The target is the transcription antitermination factor NusG from Chitinophaga.

Target sequence: MRELALQQTVCSWYVVYTYPHYEKRILNQSKKIGIHCFLPTKKVVKQWSDRRKIVDEPLFPNYVFVYVEEQARFRLLDITGVSRYVAFDGKPVVVSEEEMNTIKKLMIEPEVTVERELQSGSKVLITEGPFIGIEGVIFQKKGKTRFGVRIPVLNHSISVEIPASSFSRI

Starting minibinder: MTFMERARRVAEALGLPADLSPDEAYRVAFPYLEREARAGFEALRRARREGRELPFELLDFLYRYGASAEVERAYERYRRRQ

Predicted starting complex, target first:
Amino acid sequence: MRELALQQTVCSWYVVYTYPHYEKRILNQSKKIGIHCFLPTKKVVKQWSDRRKIVDEPLFPNYVFVYVEEQARFRLLDITGVSRYVAFDGKPVVVSEEEMNTIKKLMIEPEVTVERELQSGSKVLITEGPFIGIEGVIFQKKGKTRFGVRIPVLNHSISVEIPASSFSRI
Amino acid sequence: MTFMERARRVAEALGLPADLSPDEAYRVAFPYLEREARAGFEALRRARREGRELPFELLDFLYRYGASAEVERAYERYRRRQ
């Protein structure tokens, strides 16, 4: 008798909603219990009295990305500050590795933004630069050309400024 | 009730040791808790058609497990009455 694949674990990227301001606490607590989590941030200038301070703000407020096997998903729900899984029709959504990698690439740009909608625009493929090979949409905002990538399972889009010559229409 | 407490109740019902690690307890309980969730979603639909409400413990479990539009609406109605 052979124990085939009974011990095979497949982790996927899931997303949890958090109560306000718990993102970093959940990240820290998850690390203590051995659960890999990811909190995308961007640097934002904040005004304090007569000086400025650079802080890291969550790029997706109230969201923490978690990398767990399906069977261990309940473990996250007992962490203080976790509200629920992001789900569609009662099933926690899975963010693809491609989508996660796209987020990681785009988030380092100073002008990165995230919108709670699926951004519309002309469909393009990036042909030059650090985002080469990524598909998305091109649109104009405040006189700047922006490249946006949709994350349908979250009904969100992430976008950055891009040179007008970096893409081809598809 | 926490999800760890739920998981340990399942493990106990299966005759497993009380000192399972957290990961082991969650893993063993997962298929049973998932079945409970599926049955709970059906119970919510039935209760809604019959004008009944689910107990809060079950509604909260469904909400946190993986809310649907129906669960979110029921959860909001409950919270507004509080």

All structures here are modeled, and every effect on binding is a prediction drawn from them rather than a measurement.

## Design 1

The binder is altered by F3L + F30H + R64L, and its predicted grip is far looser than that of the parent, the best design so far (here, the starting sequence). No reliable bound structure emerges.

In the parent, F3 on helix 1 rests against the target's F74 and L77, and F30 on helix 2 covers its E70, Q71 and F74. R64 on helix 3 hydrogen-bonds to the target backbone at L77 and S83, which leucine's side chain cannot do. Any of the mutations could be responsible, and none is kept.

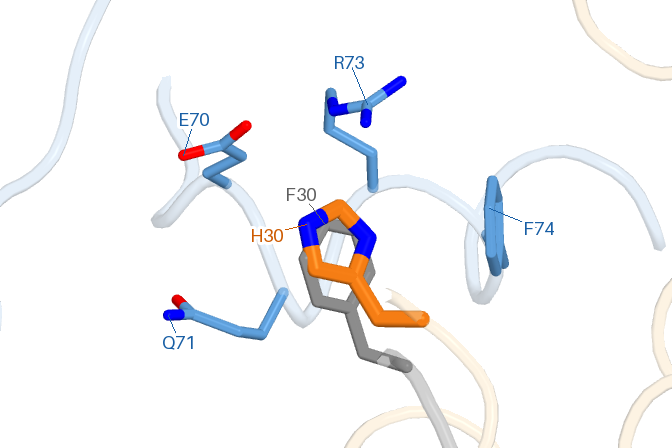
F30H beside the target's E70, Q71, R73 and F74, with the old side chain gray, the new one orange and target residues blue. These views use one predicted model apiece and draw its polar contacts as dashes; the description keeps to bonds found in a majority of the models.

## Design 2

Predicted affinity after L33W + Y63H + G66S turns out much lower, with no convincing placement on the target.

The parent's L33 touches the target's F74, where tryptophan may be too bulky. Y63 on helix 3 lies against the target's R84 and hydrogen-bonds to it, a job histidine may be too short for. Loop residue G66 only grazes the target. These effects can't be separated, and the parent stays.

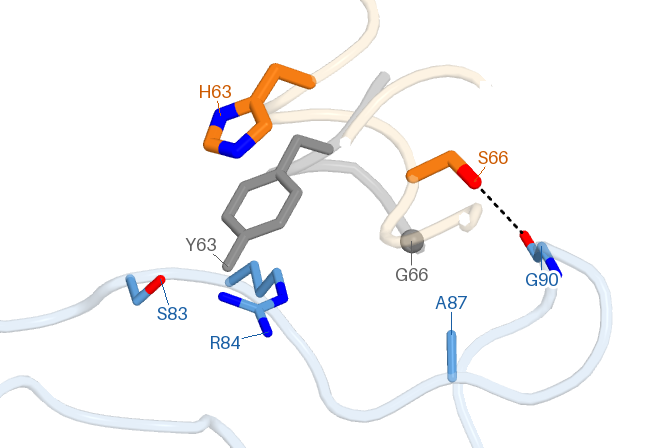
Y63H and G66S near the target's S83, R84, A87 and G90.

## Design 3

Should the binder carry F30V, its affinity is expected to fall sharply. The model no longer finds a dependable complex.

This single mutation tells us that the binder's F30 matters. Valine is still hydrophobic, but it probably cannot span the target's E70, Q71 and F74 as a broad, flat ring does. F30 stays.

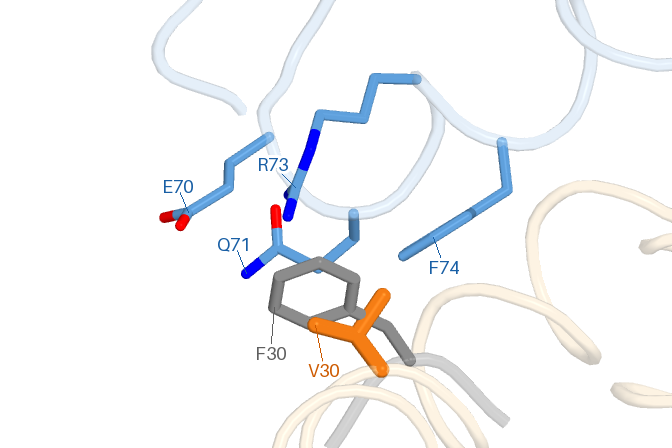
F30V with the target's E70, Q71, R73 and F74.

## Design 4

Next comes F30R + Y65F + A67F, and binding drops steeply, per the model, leaving the binder's position uncertain.

Arginine might seem a good partner for the target's E70, but it costs the ring at binder position 30. Y65F keeps the ring that meets the target's F74 and removes the hydroxyl, while A67F adds bulk to a loop that only skims the surface. Losing F30 could be enough to explain the result. None of these carries forward.

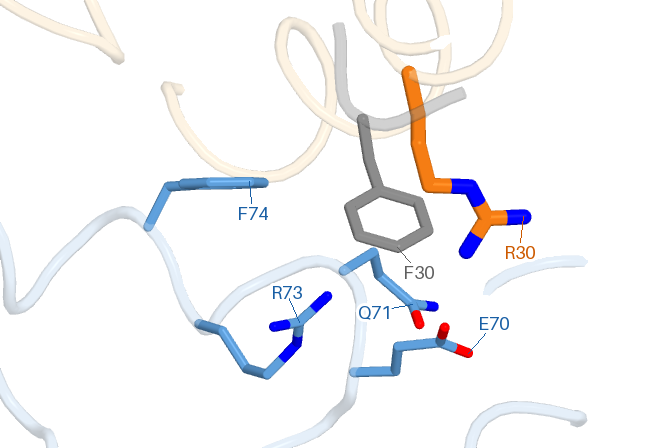
F30R among the target's E70, Q71, R73 and F74.

## Design 5

The binder takes on F3L + R27L + S68A, and its modeled hold weakens greatly. No trustworthy complex forms.

R27L removes the charge behind a salt bridge from helix 2 to the target's E69. F3L shrinks a side chain resting on the target's F74 and L77, and S68A trims a loop residue next to its D89. Each is a plausible cost, and the parent is retained.

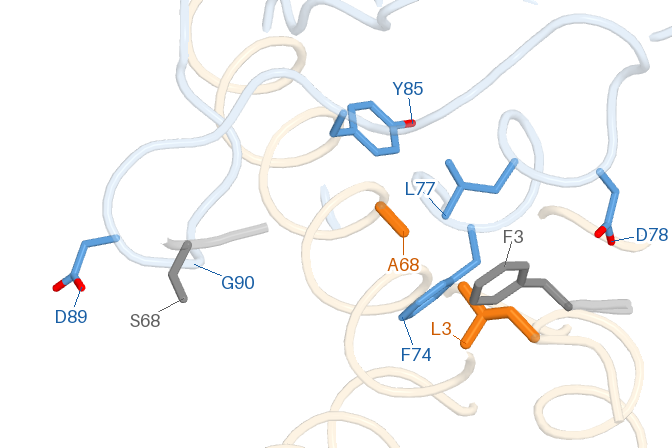
F3L and S68A, overlaid on the parent's pose, with the target's F74, L77, D78, Y85, D89 and G90.

## Design 6

With F41L, computed affinity comes out lower.

F41, on helix 2, lies on the target's G90. Glycine has no side chain, so its exposed backbone suits a flat ring, and leucine makes no lasting contact there. The binder also loses R64's hydrogen bond to the target's S83 and S68's contact with D89, while its R38 ends up near the target's like-charged K91. The ring seems to help seat this whole region, and it stays.

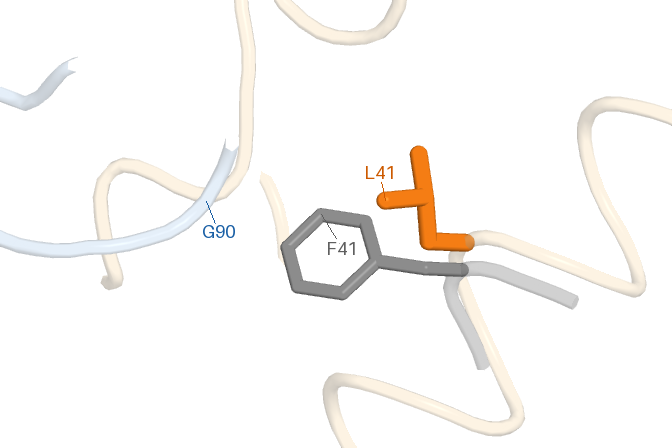
F41L next to the target's G90.

## Design 7

If the binder carries Y26F, its affinity is predicted to rise.

Y26, on helix 2, sits against the target's F74 and R75 and hydrogen-bonds to its D78. Phenylalanine keeps the ring contacts and gives up that bond, while the binder's Y65 gains contact with the target's L77 and P92. The hydroxyl may have been holding the binder slightly away from a better fit. A hydrogen bond is not automatically a net gain, since both partners must shed water to form it. This design becomes the parent.

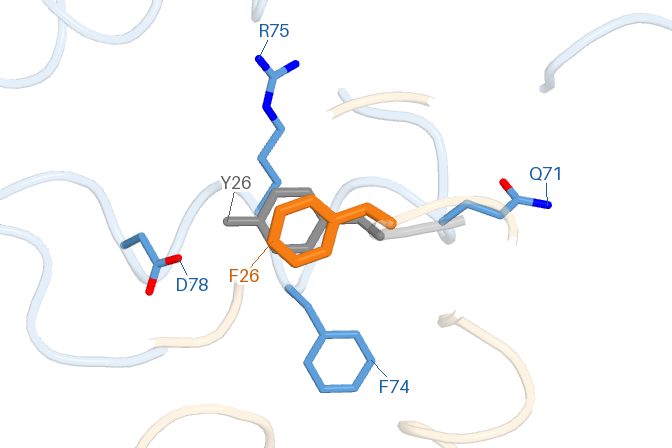
Y26F with the target's Q71, F74, R75 and D78.

## Design 8

We try F3K + Y65Q + S68K, and modeled binding falls a long way, with no clear docking position.

In the current parent, Y65 on helix 3 hydrogen-bonds to the target's R73 and nestles among F74, L77, Y85 and P92. F3 leans on the same F74 and L77. Flexible, polar side chains are probably poor substitutes on this greasy patch, even if the new lysines could reach the target's D78 and D89. All are discarded.

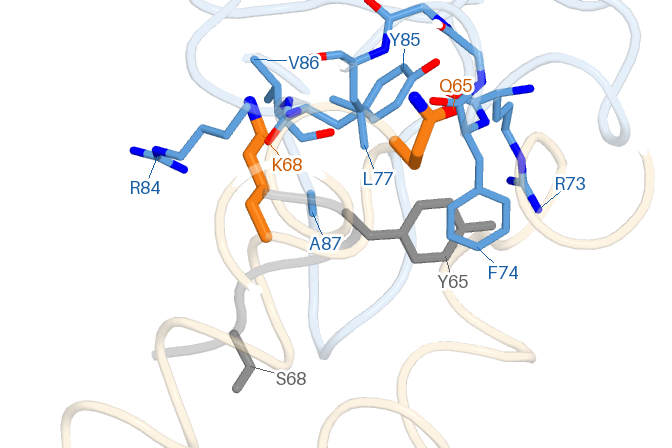
Y65Q and S68K, superimposed on the parent's pose, near target residues including R73, F74, L77 and Y85.

## Design 9

The binder is changed by M4Y + F30Y + L33I, and its predicted grip loosens considerably.

Locally, little looks amiss. Y4 keeps the backbone hydrogen bond to the target's D78, I33 still meets F74, and Y30 keeps its ring contacts while adding a hydrogen bond to E70.

Elsewhere, the binder's T2, P22 and F26 gain contacts, but E34 loses a salt bridge to the target's R73, R38 a hydrogen bond to the G90 backbone, and F61 its contact with F74. This suggests an unfavorable shift in seating that we can't pin on one mutation. The parent stays.

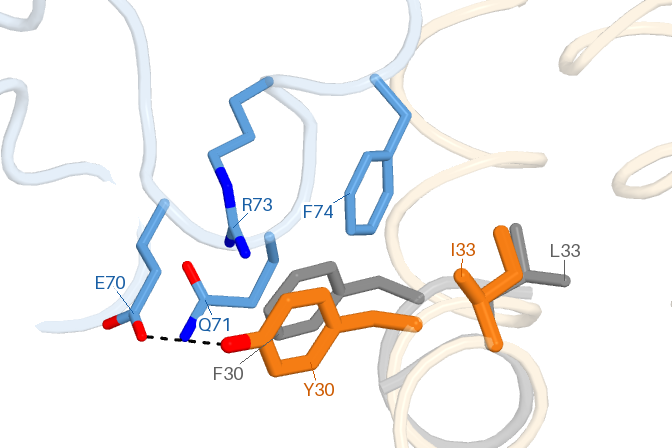
F30Y and L33I beside the target's E70, Q71, R73 and F74.

## Design 10

Affinity following E72R is predicted to be far lower, and the model cannot settle on a bound arrangement.

E72, on helix 4, forms a salt bridge with the target's R84. Arginine replaces that attraction with a like charge, a likely cost in this parent. The mutation is not adopted here.

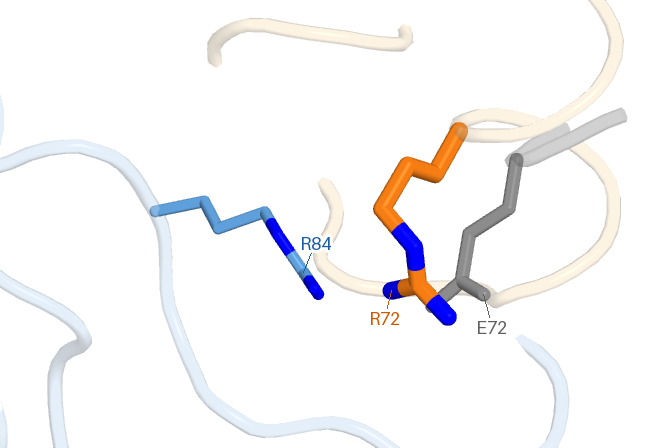
E72R, laid onto the parent's pose, with the target's R84.

## Design 11

Should the binder carry F30R + Y63F + Y65Q, its modeled affinity falls drastically. No credible complex remains.

Both F30 and Y65 lose the rings that flank the target's F74, and Y63 loses the hydroxyl available for bonding to its R84. The result fits a need for aromatic cover around F74, without showing which loss matters most. The parent is unchanged.

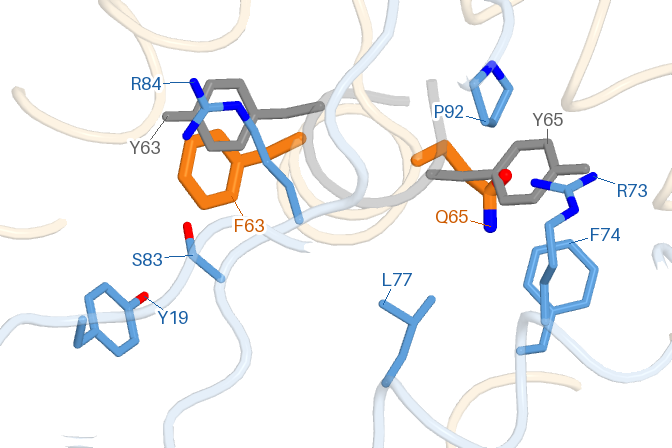
Y65Q and Y63F near target residues including R73, F74, L77 and R84.

## Design 12

Next is A67P + E72R + Y78A, and binding rises, per the model.

The binder's A67 only brushed the target, whereas P67 sits against its R84. Proline also restricts the backbone and may steady this loop. Binder position 78, on helix 4, makes no persistent target contact as either tyrosine or alanine.

The contacts don't fully explain the gain: R72 trades a salt bridge for a like charge near the target's R84, and Y65 loses touch with the target's R73 and L77. Since E72R alone was strongly unfavorable, A67P, Y78A or both presumably offset it or change its effect. All three mutations pass into the new parent.

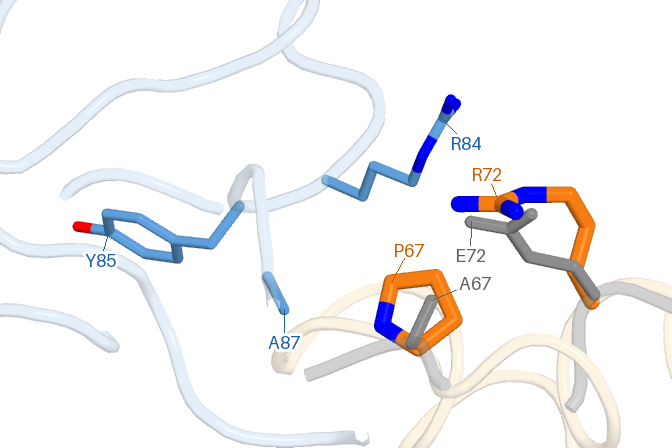
A67P and E72R with the target's R84, Y85 and A87.

## Design 13

The binder receives Y63D, and its computed hold becomes much weaker, with no well-defined binding mode.

Aspartate looks like a natural match for the target's positive R84. But Y63 offers that arginine both a ring to lie against and a hydrogen bond, and a short carboxylate probably lacks the reach and surface to replace them. Y63 stays.

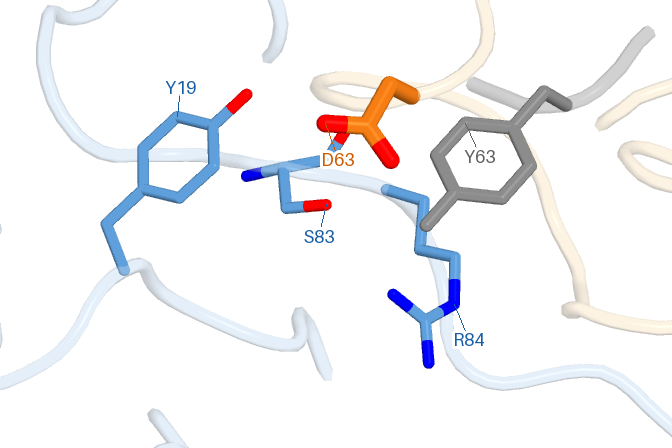
Y63D, overlaid on the parent's pose, with the target's Y19, S83 and R84.

## Design 14

Predicted affinity with Y63F + Y65F + A78Y ends up far lower, and the binder has no reliable placement.

The rings at 63 and 65 survive, but their hydroxyls go. In this parent Y63 hydrogen-bonds to the target's R84, while Y65 simply rests on F74 and P92, so Y63F is the more obvious suspect. However, A78Y also reverses part of the last improvement and could contribute. None is kept.

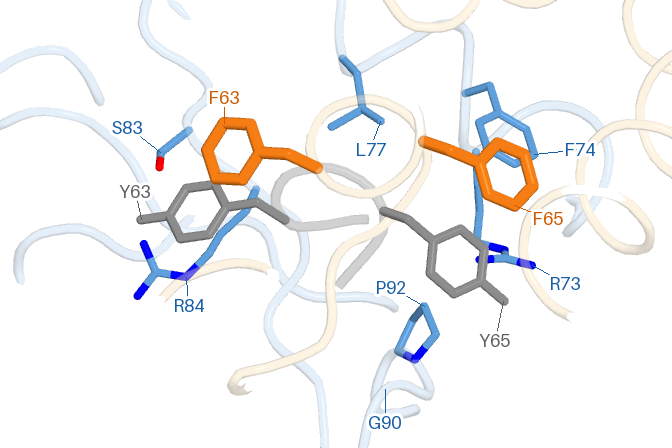
Y65F and Y63F, superimposed on the parent's pose, near target residues including F74, R84 and P92.

## Design 15

If the binder carries F41I, its affinity is expected to drop steeply. The model yields no dependable complex.

Like leucine before it, isoleucine is hydrophobic but has no flat face to lay on the target's G90. Both results suggest that shape matters here, so F41 remains.

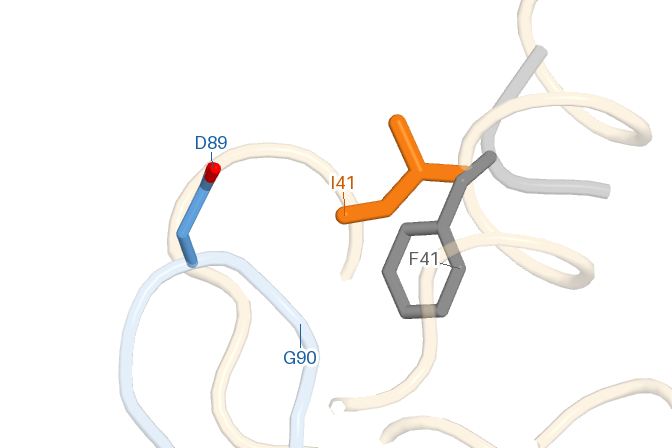
F41I, laid onto the parent's pose, beside the target's D89 and G90.

## Design 16

We try M4S, and binding holds about steady, per the model.

M4, on helix 1, hydrogen-bonds to the target's D78 through its backbone, which doesn't require methionine. Serine keeps that bond and adds one from its side chain, perhaps too exposed to water to count for much. The parent keeps M4.

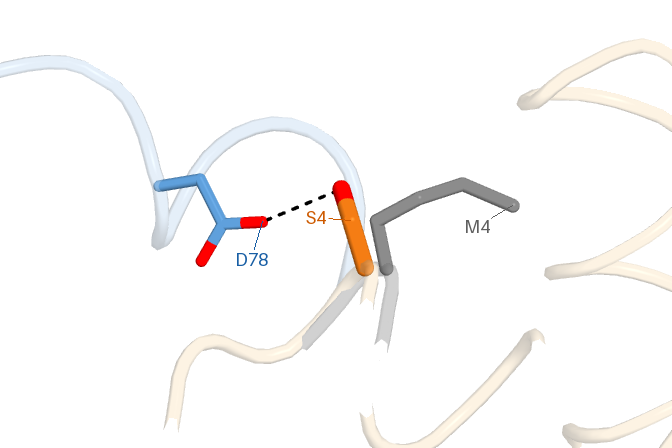
M4S with the target's D78.

## Design 17

The binder is altered by R27Y + F41Y + Y63V, and its predicted grip slackens greatly, with no convincing bound structure.

R27Y removes the charge paired with the target's E69, F41Y adds a hydroxyl to the ring on G90, and Y63V strips away both the ring and the hydroxyl facing R84. Given Y63D, that last change may suffice, so we learn little about the others. The parent stays.

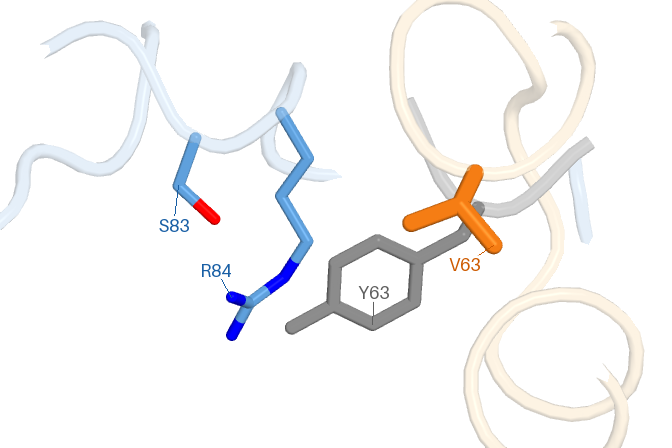
Y63V, overlaid on the parent's pose, near the target's S83 and R84.

## Design 18

Modeled affinity after F61L + Y63F + Y65Q turns out much lower, and the binder's position is unresolved.

These mutations all sit on helix 3. F61 and Y65 lose rings that touch the target's F74, and position 63 again gives up its hydroxyl. The damage may be shared, and none carries forward.

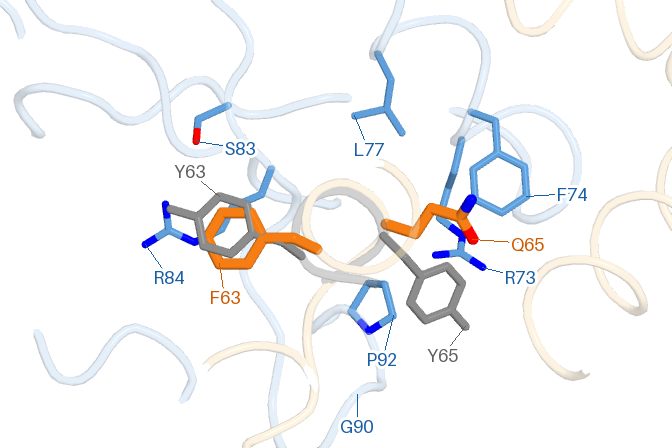
Y65Q and Y63F among target residues including F74, R84 and P92.

## What the target wants

The best design overall is design 12, which differs from the start by Y26F + A67P + E72R + Y78A. It is predicted to bind far better than the starting binder, with a confidently modeled interface.

Final sequence: MTFMERARRVAEALGLPADLSPDEAFRVAFPYLEREARAGFEALRRARREGRELPFELLDFLYRYGPSAEVRRAYERARRRQ

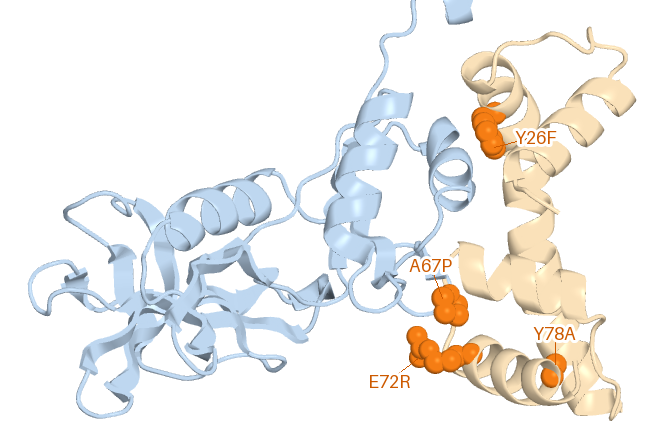
The final complex, with the target pale blue, the binder pale orange and side chains that differ from the start shown as orange spheres.

The predictions favor a hydrophobic, largely aromatic cradle around the target's F74, built from the binder's F3, F26, F30, L33, F61 and Y65. Phenylalanine beats tyrosine at 26 and is strongly preferred to valine at 30. The evidence for the others comes from contacts and combined mutations.

Two more binder rings matter: F41 on the target's G90, and Y63 against its R84, probably helped by the hydroxyl. P67 also meets R84, but its benefit is seen only together with R72 and A78.

Around this core, the best model keeps salt bridges from the binder's D23, R27 and E34 to the target's R75, E69 and R73, respectively. The binder's R64 hydrogen-bonds to the target backbone at L77, V82, S83 and Y85, and the backbone of binder residues 3 and 4 engages the target's D78. Position 4 tolerates serine as well as methionine.

The predictions argue against swapping the key rings for aliphatic or charged side chains, against using E72R alone, and against assuming that an extra hydrogen bond or an opposite charge will make up for a poorer fit.